Biochemist: The site features a tryptophan in a long loop of the target, bacterial NADH-quinone oxidoreductase subunit C. We start with a 75-residue minibinder.

Target: MSNVTRERVTAQFGDKILATTEHFGELAFVIDKSTIVALARFLRDDVALKYVHLSDITATDWPQREKRFEVIYHLYSYDLTEYVRFKVHVADKESVPTLTGEWDTANWLEREVFDLFGVPFDGHPDLRRILLWDEFEGHPLRKDYPLTYETPQFTYNKDLPPEVIK

Starting binder: GEFIEFLKEQLELLKEYAKKNKDKIKNKEDAHIKLHQFLREVFDKMYEKGLKNKKEVRITYLTLKAEFIKLIFNQ

Co-folded model of the target and the binder:
């Protein structure tokens, strides 16, 4: 993991970096949504970093939290040969600013998160469903009940029928 | 039932799709684009077959995504 990314991001943003984590060798910064655009631009444009590729926008749902959705941005630097992530936490119906002004690929990535989780993206030029049909009710990756024993990834119950818990 | 057989069929198609496209996938973005294209067709089929239940859609998405990532990156 590159120490230059941590050093430069921390120096530039100070206490706007709410937490820094490292998971499976990938550095991640936790920020408020008001910092999304500035951090993304800095990571992309800083001459020592050059995280020029927005690789993914994903989300997870933690329904027990007030800010239940975690939106995760994945950037890549060819110069450093490294990924970096940053994360924001938002409540239901709370929006995040769009990155479509910064990367064209943010367009469909944000639509996918909107479609699956219902997170709105302020300033997106055409925010509508992209995977599911228009008449589908709701957002299928929302967790409607707490699953305190589940891992963050699909844990694969392929050989066992799940018990229905009421 | 009908959903389980449908999902099994899509998993077999996904394996062929992954083999066909593996050499074209250089990074996470390429993988996501290819998966998205496959899923769009899967959800069109689910709509036409009446497999519209939120749980069925969720299981389909999570299962196919996990398998695709394994086929492309983890062998």
């Amino acid at each position: 993991m590159s120490n230059v990314t941590r050093e430069r991001v921390t120096a530039q943003f100070g206490d706007k970096i709410l937490a820094t984590t490292e998971h499976f060798g990938e550095l991640a910064f936790v920020i408020d949504k008001s910092t999304i655009v500035a951090l993304a631009r800095f990571l992309r444009d800083d001459v020592a970093l050059k995280y020029v590729h927005l690789s993914d926008i994903t989300a997870t749902d933690w329904p027990q939290r007030e800010k239940r959705f975690e939106v995760i941005y994945h950037l890549y630097s060819y110069d450093l040969t490294e990924y970096v992530r940053f994360k924001v936490h938002v409540a239901d119906k709370e929006s995040v600013p769009t990155l479509t002004g910064e990367w064209d690929t943010a367009n469909w990535l944000e639509r996918e998160v909107f479609d699956l989780f219902g997170v709105p993206f302020d300033g997106h030029p055409d925010l509508r469903r992209i995977l599911l049909w228009d008449e589908f009710e709701g957002h299928p990756l929302r967790k409607d009940y707490p699953l305190t024993y589940e891992t963050p990834q699909f844990t694969y119950n392929k050989d066992l029928p799940p018990e229905v818990i009421k | 039932g009908e959903f389980i057989e449908f999902l099994k069929e899509q998993l077999e198609l996904l394996k062929e799709y992954a083999k066909k496209n593996k050499d074209k996938i250089k990074n996470k973005e390429d993988a996501h684009i290819k998966l998205h294209q496959f899923l769009r067709e899967v959800f069109d089929k689910m709509y036409e077959k009446g497999l519209k239940n939120k749980k069925e859609v969720r299981i389909t998405y999570l299962t196919l995504k996990a398998e695709f990532i394994k086929l492309i990156f983890n062998q």

Structural biologist: That tryptophan is target W133. The binder faces the site with its second and third helices. All structures and binding changes here are computed, with nothing measured in a lab.

Biochemist: What about K52L+V57A? Binder K52, in a loop, lies against target W133, and V57, in the third helix, meets L132, F136 and P140.

Structural biologist: Computed binding drops sharply. The variant has no reliable placement, so neither mutation can be singled out.

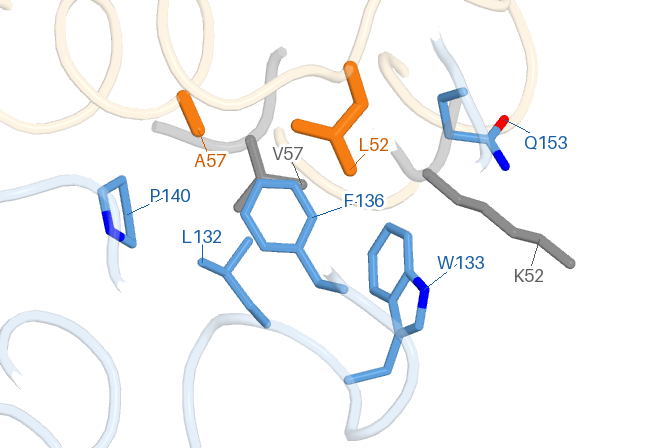
V57A and K52L near target L132, W133, F136 and P140, with old side chains gray, new ones orange and target residues blue. The close-ups each come from a single predicted structure, whose polar contacts are dashed; the text follows the consensus of the predictions, so the two can differ.

Biochemist: And K28R+K54R? K28, in the second helix, pairs with target E26 and touches Y83; K54, in the third, rests on F136.

Structural biologist: That is a much poorer predicted binder. The pose shifts, R28 hydrogen-bonds to Y83 without the E26 salt bridge, and R54 moves to Y145. Keeping the charges apparently doesn't preserve the fit.

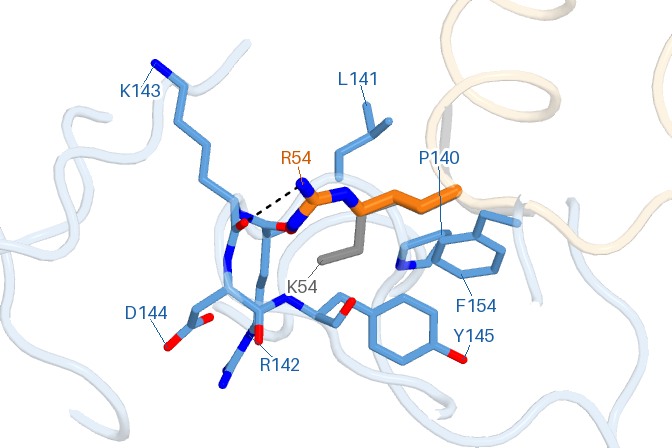
K54R near target P140, D144 and Y145, with the old binder superimposed on the new pose.

Biochemist: In R40V+Y61K, second-helix R40 touches target L131 and hydrogen-bonds to the I130 backbone; third-helix Y61 contacts L116 and L141.

Structural biologist: The pair is computed to be highly unfavorable, and its position is uncertain. Valine's side chain cannot donate that bond, and lysine would bring charge among leucines; either could matter.

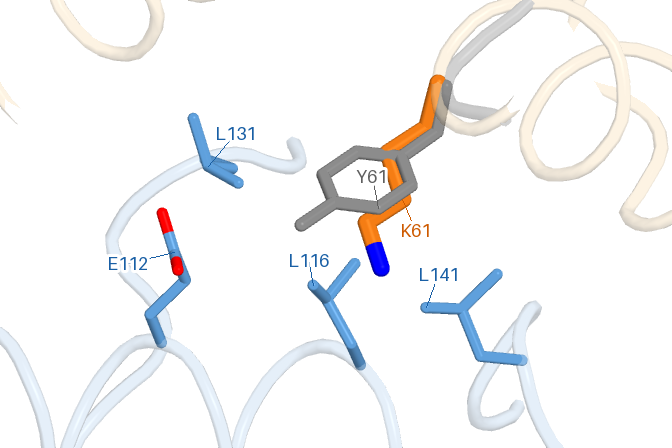
Y61K near target L116, L131 and L141, with the variant superimposed on the earlier pose.

Biochemist: How about F43Y+K52R? F43, in the second helix, sits against target L131, L132 and W133, and K52 shares W133.

Structural biologist: Computed binding goes down. Both keep their partners in a shifted pose, so the contacts offer little explanation.

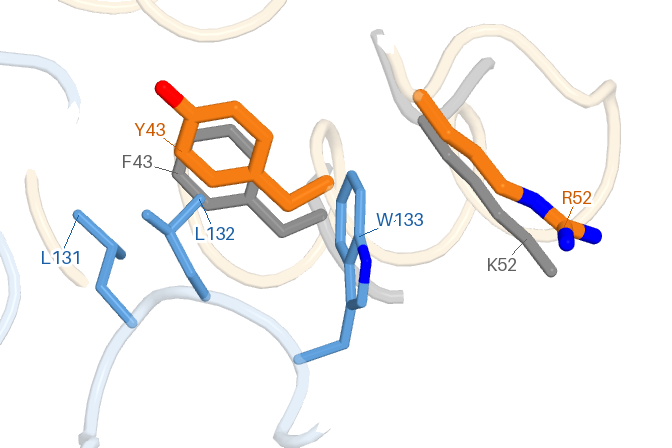
F43Y and K52R beside target L131, L132 and W133.

Biochemist: Take H36G+K54E. Second-helix H36 touches target W108, I130 and L131 and hydrogen-bonds to E112; K54 lies on F136.

Structural biologist: This is predicted to destabilize the complex greatly, and no dependable pose emerges. Glycine removes a well-connected side chain and tends to weaken helices, while glutamate may suit the acidic target loop poorly.

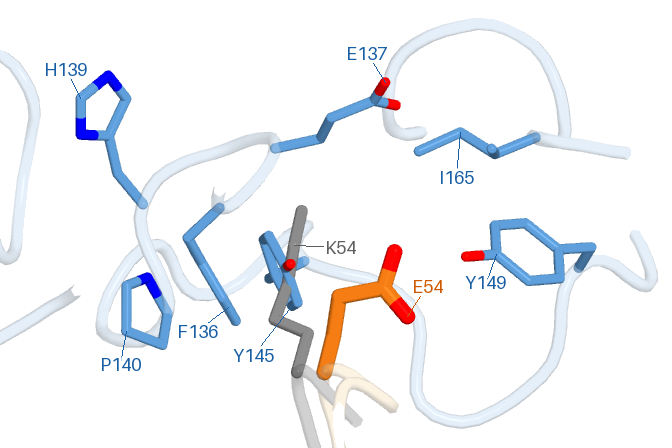
K54E near target F136, E137 and P140.

Biochemist: What does R58N+L62K do? Both are in the third helix, R58 against target P140 and L62 against L141 and F154.

Structural biologist: It makes a far poorer predicted binder, with no trustworthy placement. Shortening one side chain and charging the other could both spoil nonpolar packing.

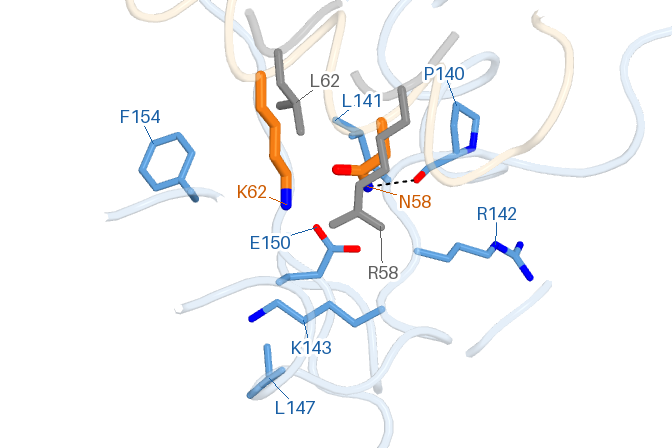
R58N and L62K near target P140, L141 and F154.

Biochemist: And K28D+K54V, replacing the lysines that meet target E26, Y83 and F136?

Structural biologist: Computed binding falls steeply. D28 touches S55, and V54 reaches P140, Y145 and L147. Binder H32 loses its hydrogen bonds to D56 and E112 and its contact with W108, which may outweigh the new packing.

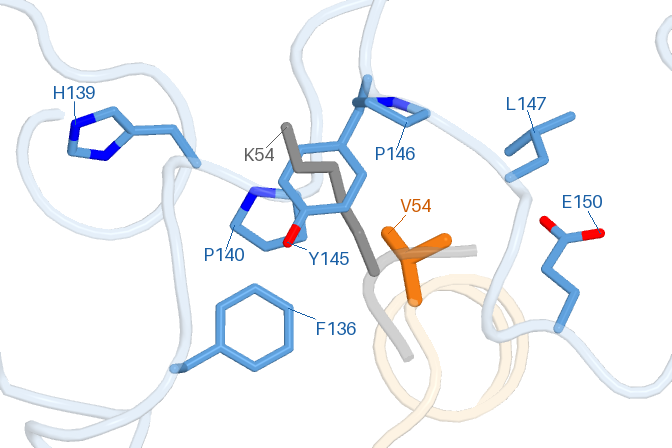
K54V near target P140, Y145 and L147.

Biochemist: In L51I+Y61A, binder loop residue L51 only grazes target W133, while Y61 rests on L116 and L141.

Structural biologist: The combination is computed to be very unfavorable, leaving the pose unresolved. Removing the ring probably leaves a gap, though L51I could contribute.

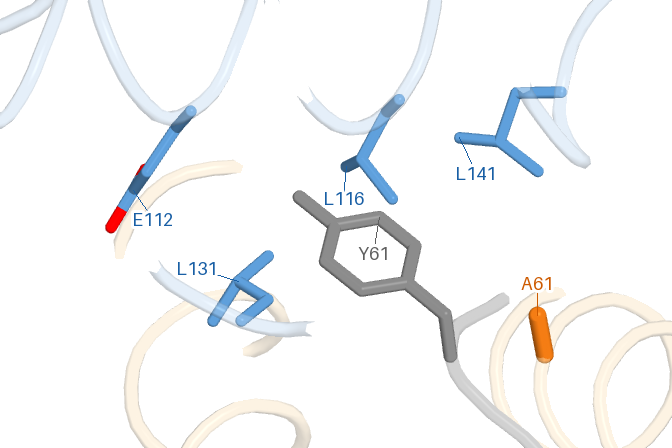
Y61A near target L116, L131 and L141.

Biochemist: What of F43M+Y47F? F43 covers target L131, L132 and W133, and Y47, a helical turn along, also meets W133.

Structural biologist: Computed binding is far lower. Both replacements keep those partners, so the contacts don't account for it.

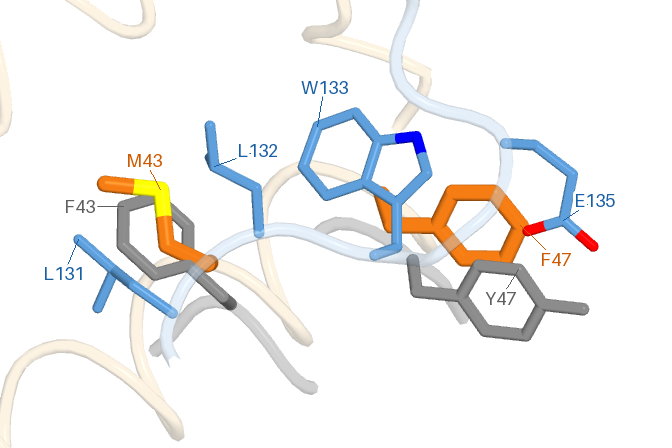
F43M and Y47F beside target L131, L132 and W133.

Biochemist: Consider K28E+H32Q. K28 meets target E26 and Y83; second-helix H32 touches W108 and E112 and hydrogen-bonds to D56 and E112.

Structural biologist: It is a poorer predicted binder, and it docks differently. E28 pairs with target K143 and touches W62, while Q32 meets target T60 and the D61 backbone. The original polar contacts may help set the orientation.

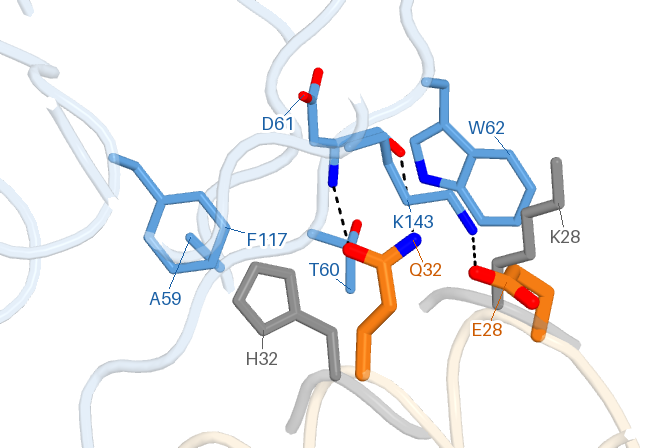
H32Q and K28E near target T60, D61, W62 and K143, with the old binder superimposed on the new pose.

Biochemist: And K28S+Y61F, changing the lysine at target E26 and Y83 and the tyrosine at L116 and L141?

Structural biologist: These are predicted to destabilize the complex severely. S28 hydrogen-bonds to H53 and the S55 backbone, and F61 adds E112 and L131 to its partners. But the pose shifts, the E26 salt bridge goes and binder H32 leaves E112, perhaps the greater cost.

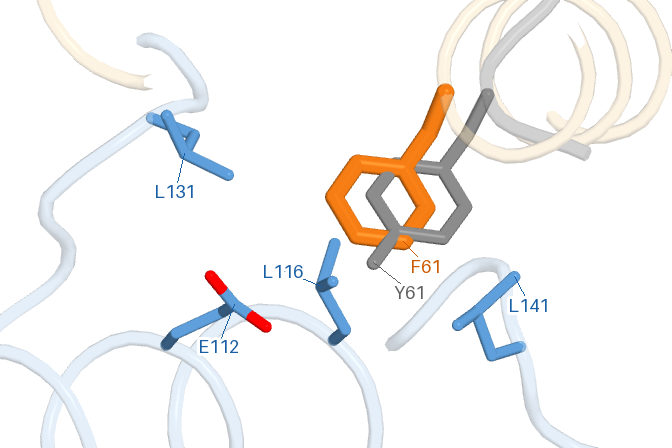
Y61F among target E112, L116, L131 and L141.

Biochemist: What about V57A+A66S? V57 contacts target L132, F136 and P140; A66, also in the third helix, has no consistent partner.

Structural biologist: Computed binding goes up, and this becomes the template. A57 keeps F136 and P140, and S66 still has no partner. Binder H36 now packs against target E112, M46 reaches W133, and K54 pairs with D144. A smaller residue may let the helices settle, though the mutations aren't separated. V57A also appeared with K52L, which makes that mutation the likelier cause of the earlier drop.

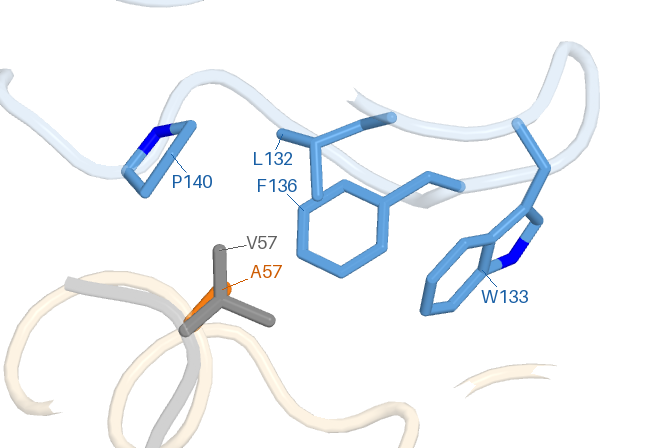
V57A beside target L132, F136 and P140.

Biochemist: On that template, how does I33H+Y61H fare? Second-helix I33 touches target W108, and Y61 now meets L116, L131 and L141.

Structural biologist: It is a much poorer predicted binder, without a credible pose. Histidine may be too polar for either spot.

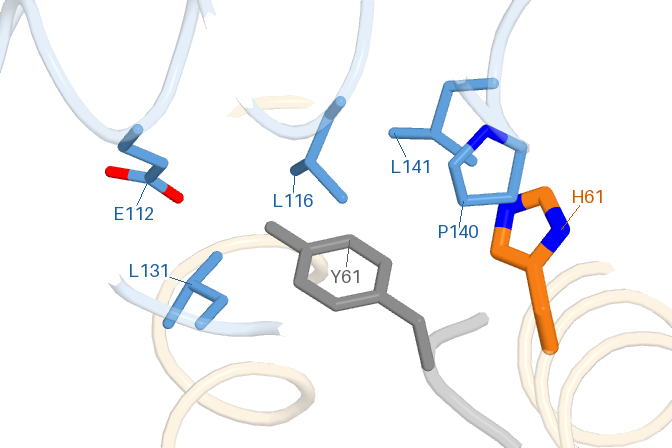
Y61H near target L116, L131 and L141.

Biochemist: And I33V+F43L, with I33 on target W108 and F43 on L131, L132 and W133?

Structural biologist: Computed binding plunges, and the placement is again uncertain. Both remain hydrophobic but shrink, so they may underfill the interface.

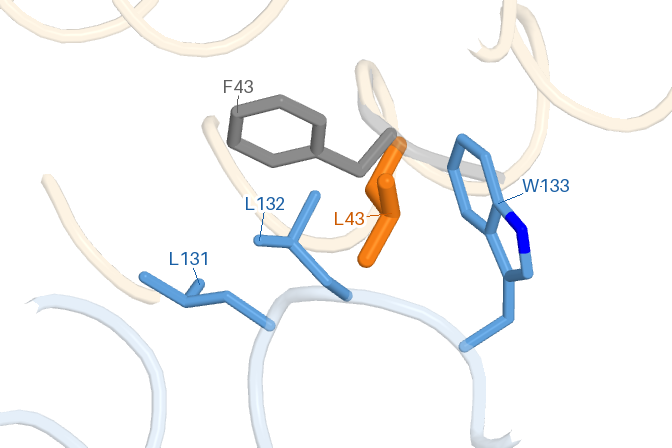
F43L near target L131, L132 and W133, with the variant superimposed on the earlier pose.

Biochemist: Take H36Y+K54Y. H36 hydrogen-bonds to target E112 and packs against it, W108, I130 and L131; K54 touches P140 and pairs with D144.

Structural biologist: That is computed to be strongly unfavorable. Y54 spreads along the target loop, hydrogen-bonding to the H139 and R142 backbone, but cannot form the salt bridge. Y36 keeps only I130 and L131, and binder K28 loses E26. The added packing seemingly cannot replace those interactions.

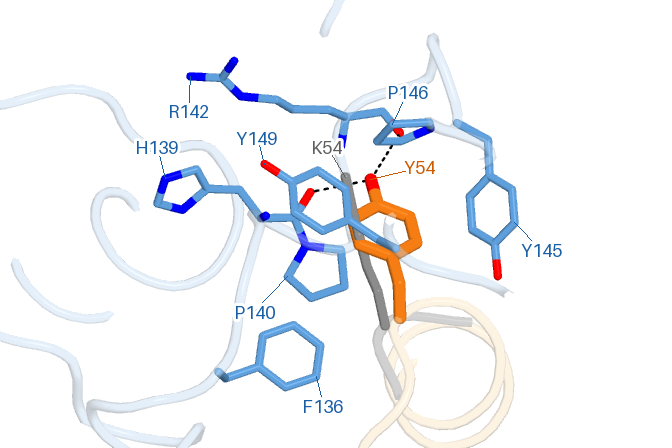
K54Y near target F136, H139, P140, R142 and Y145.

Biochemist: How about I33L+Y47K? I33 touches target W108; Y47 lies on W133 and now hydrogen-bonds to E135.

Structural biologist: This is predicted to stabilize the complex and becomes the template. The pose shifts, L33 and K47 keep their respective tryptophans, and binder K54 gains target G138. Leucine favors helices, and lysine's hydrocarbon stem can lie along a ring, but neither mutation can claim the credit alone.

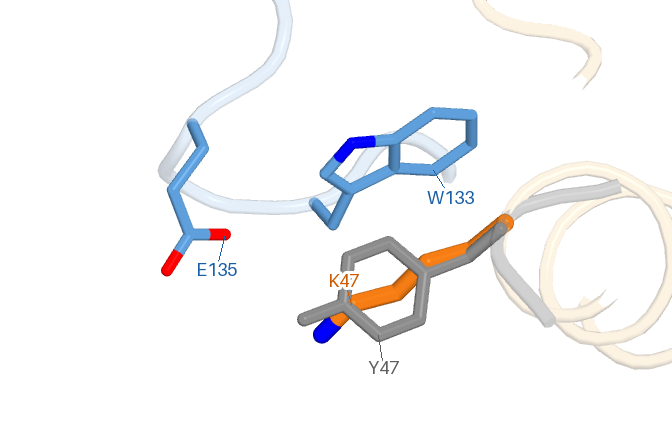
Y47K beside target W133 and E135.

Biochemist: And L33I+A57P? L33 rests on target W108, and A57 on F136 and P140.

Structural biologist: Computed binding goes down markedly. I33 keeps W108, while P57 trades P140 for L132. In the shifted pose, binder K47 and K54 pair with target E135 and E137, but K54 leaves G138, H139 and P140. Isoleucine was present in earlier templates, so proline distorting the helix is the likelier cause.

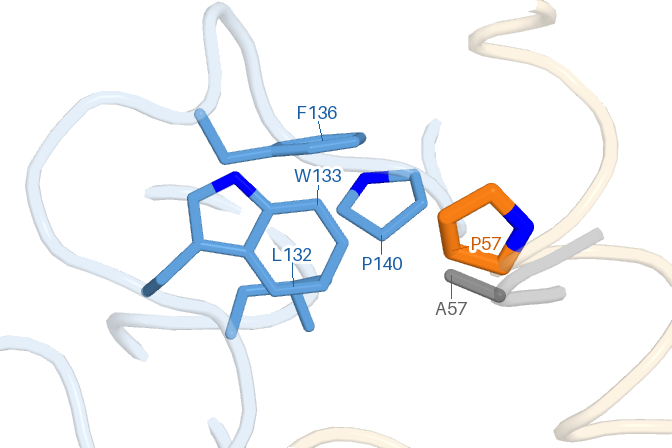
A57P near target L132, F136 and P140.

Biochemist: Which design comes out best overall?

Structural biologist: The one carrying I33L+Y47K+V57A+A66S. It is a far better predicted binder than the start, with a confidently modelled interface.

Final binder: GEFIEFLKEQLELLKEYAKKNKDKIKNKEDAHLKLHQFLREVFDKMKEKGLKNKKEARITYLTLKSEFIKLIFNQ

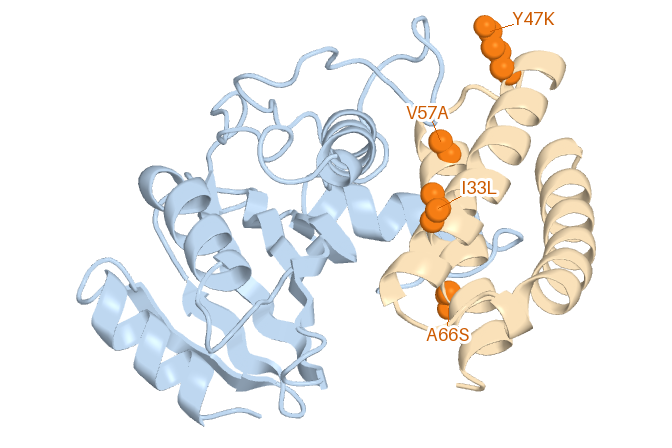
The final complex, with the target pale blue, the binder pale orange and side chains that differ from the start as orange spheres.

Biochemist: So what does this target want from a binder?

Structural biologist: The predictions favor polar anchors beside well-fitted hydrophobic packing, though paired mutations leave each preference an inference. In the binder's second helix, that means H32 and H36 hydrogen-bonding to target E112, with H32 also reaching D56. It also means K28 by target Y83, leucine at 33 on W108, and phenylalanine at 43 on L131 and L132. The long side chains of binder M46, K47 and K52 lie against target W133.

In the third helix, they favor lysine at 54 for target D144, a small alanine at 57 against F136 and P140, and R58 bonding to the P140 and L141 backbone. Binder Y61 covers target L116, L131 and L141, with L62 alongside.

They disfavor variants that replace the histidines or the lysines at 28 and 54, put proline at 57, or put charge at 61 or 62. Even conservative changes at 43 and 61 appear only in poorer predicted binders, and extra contacts are no gain when the polar anchors slip.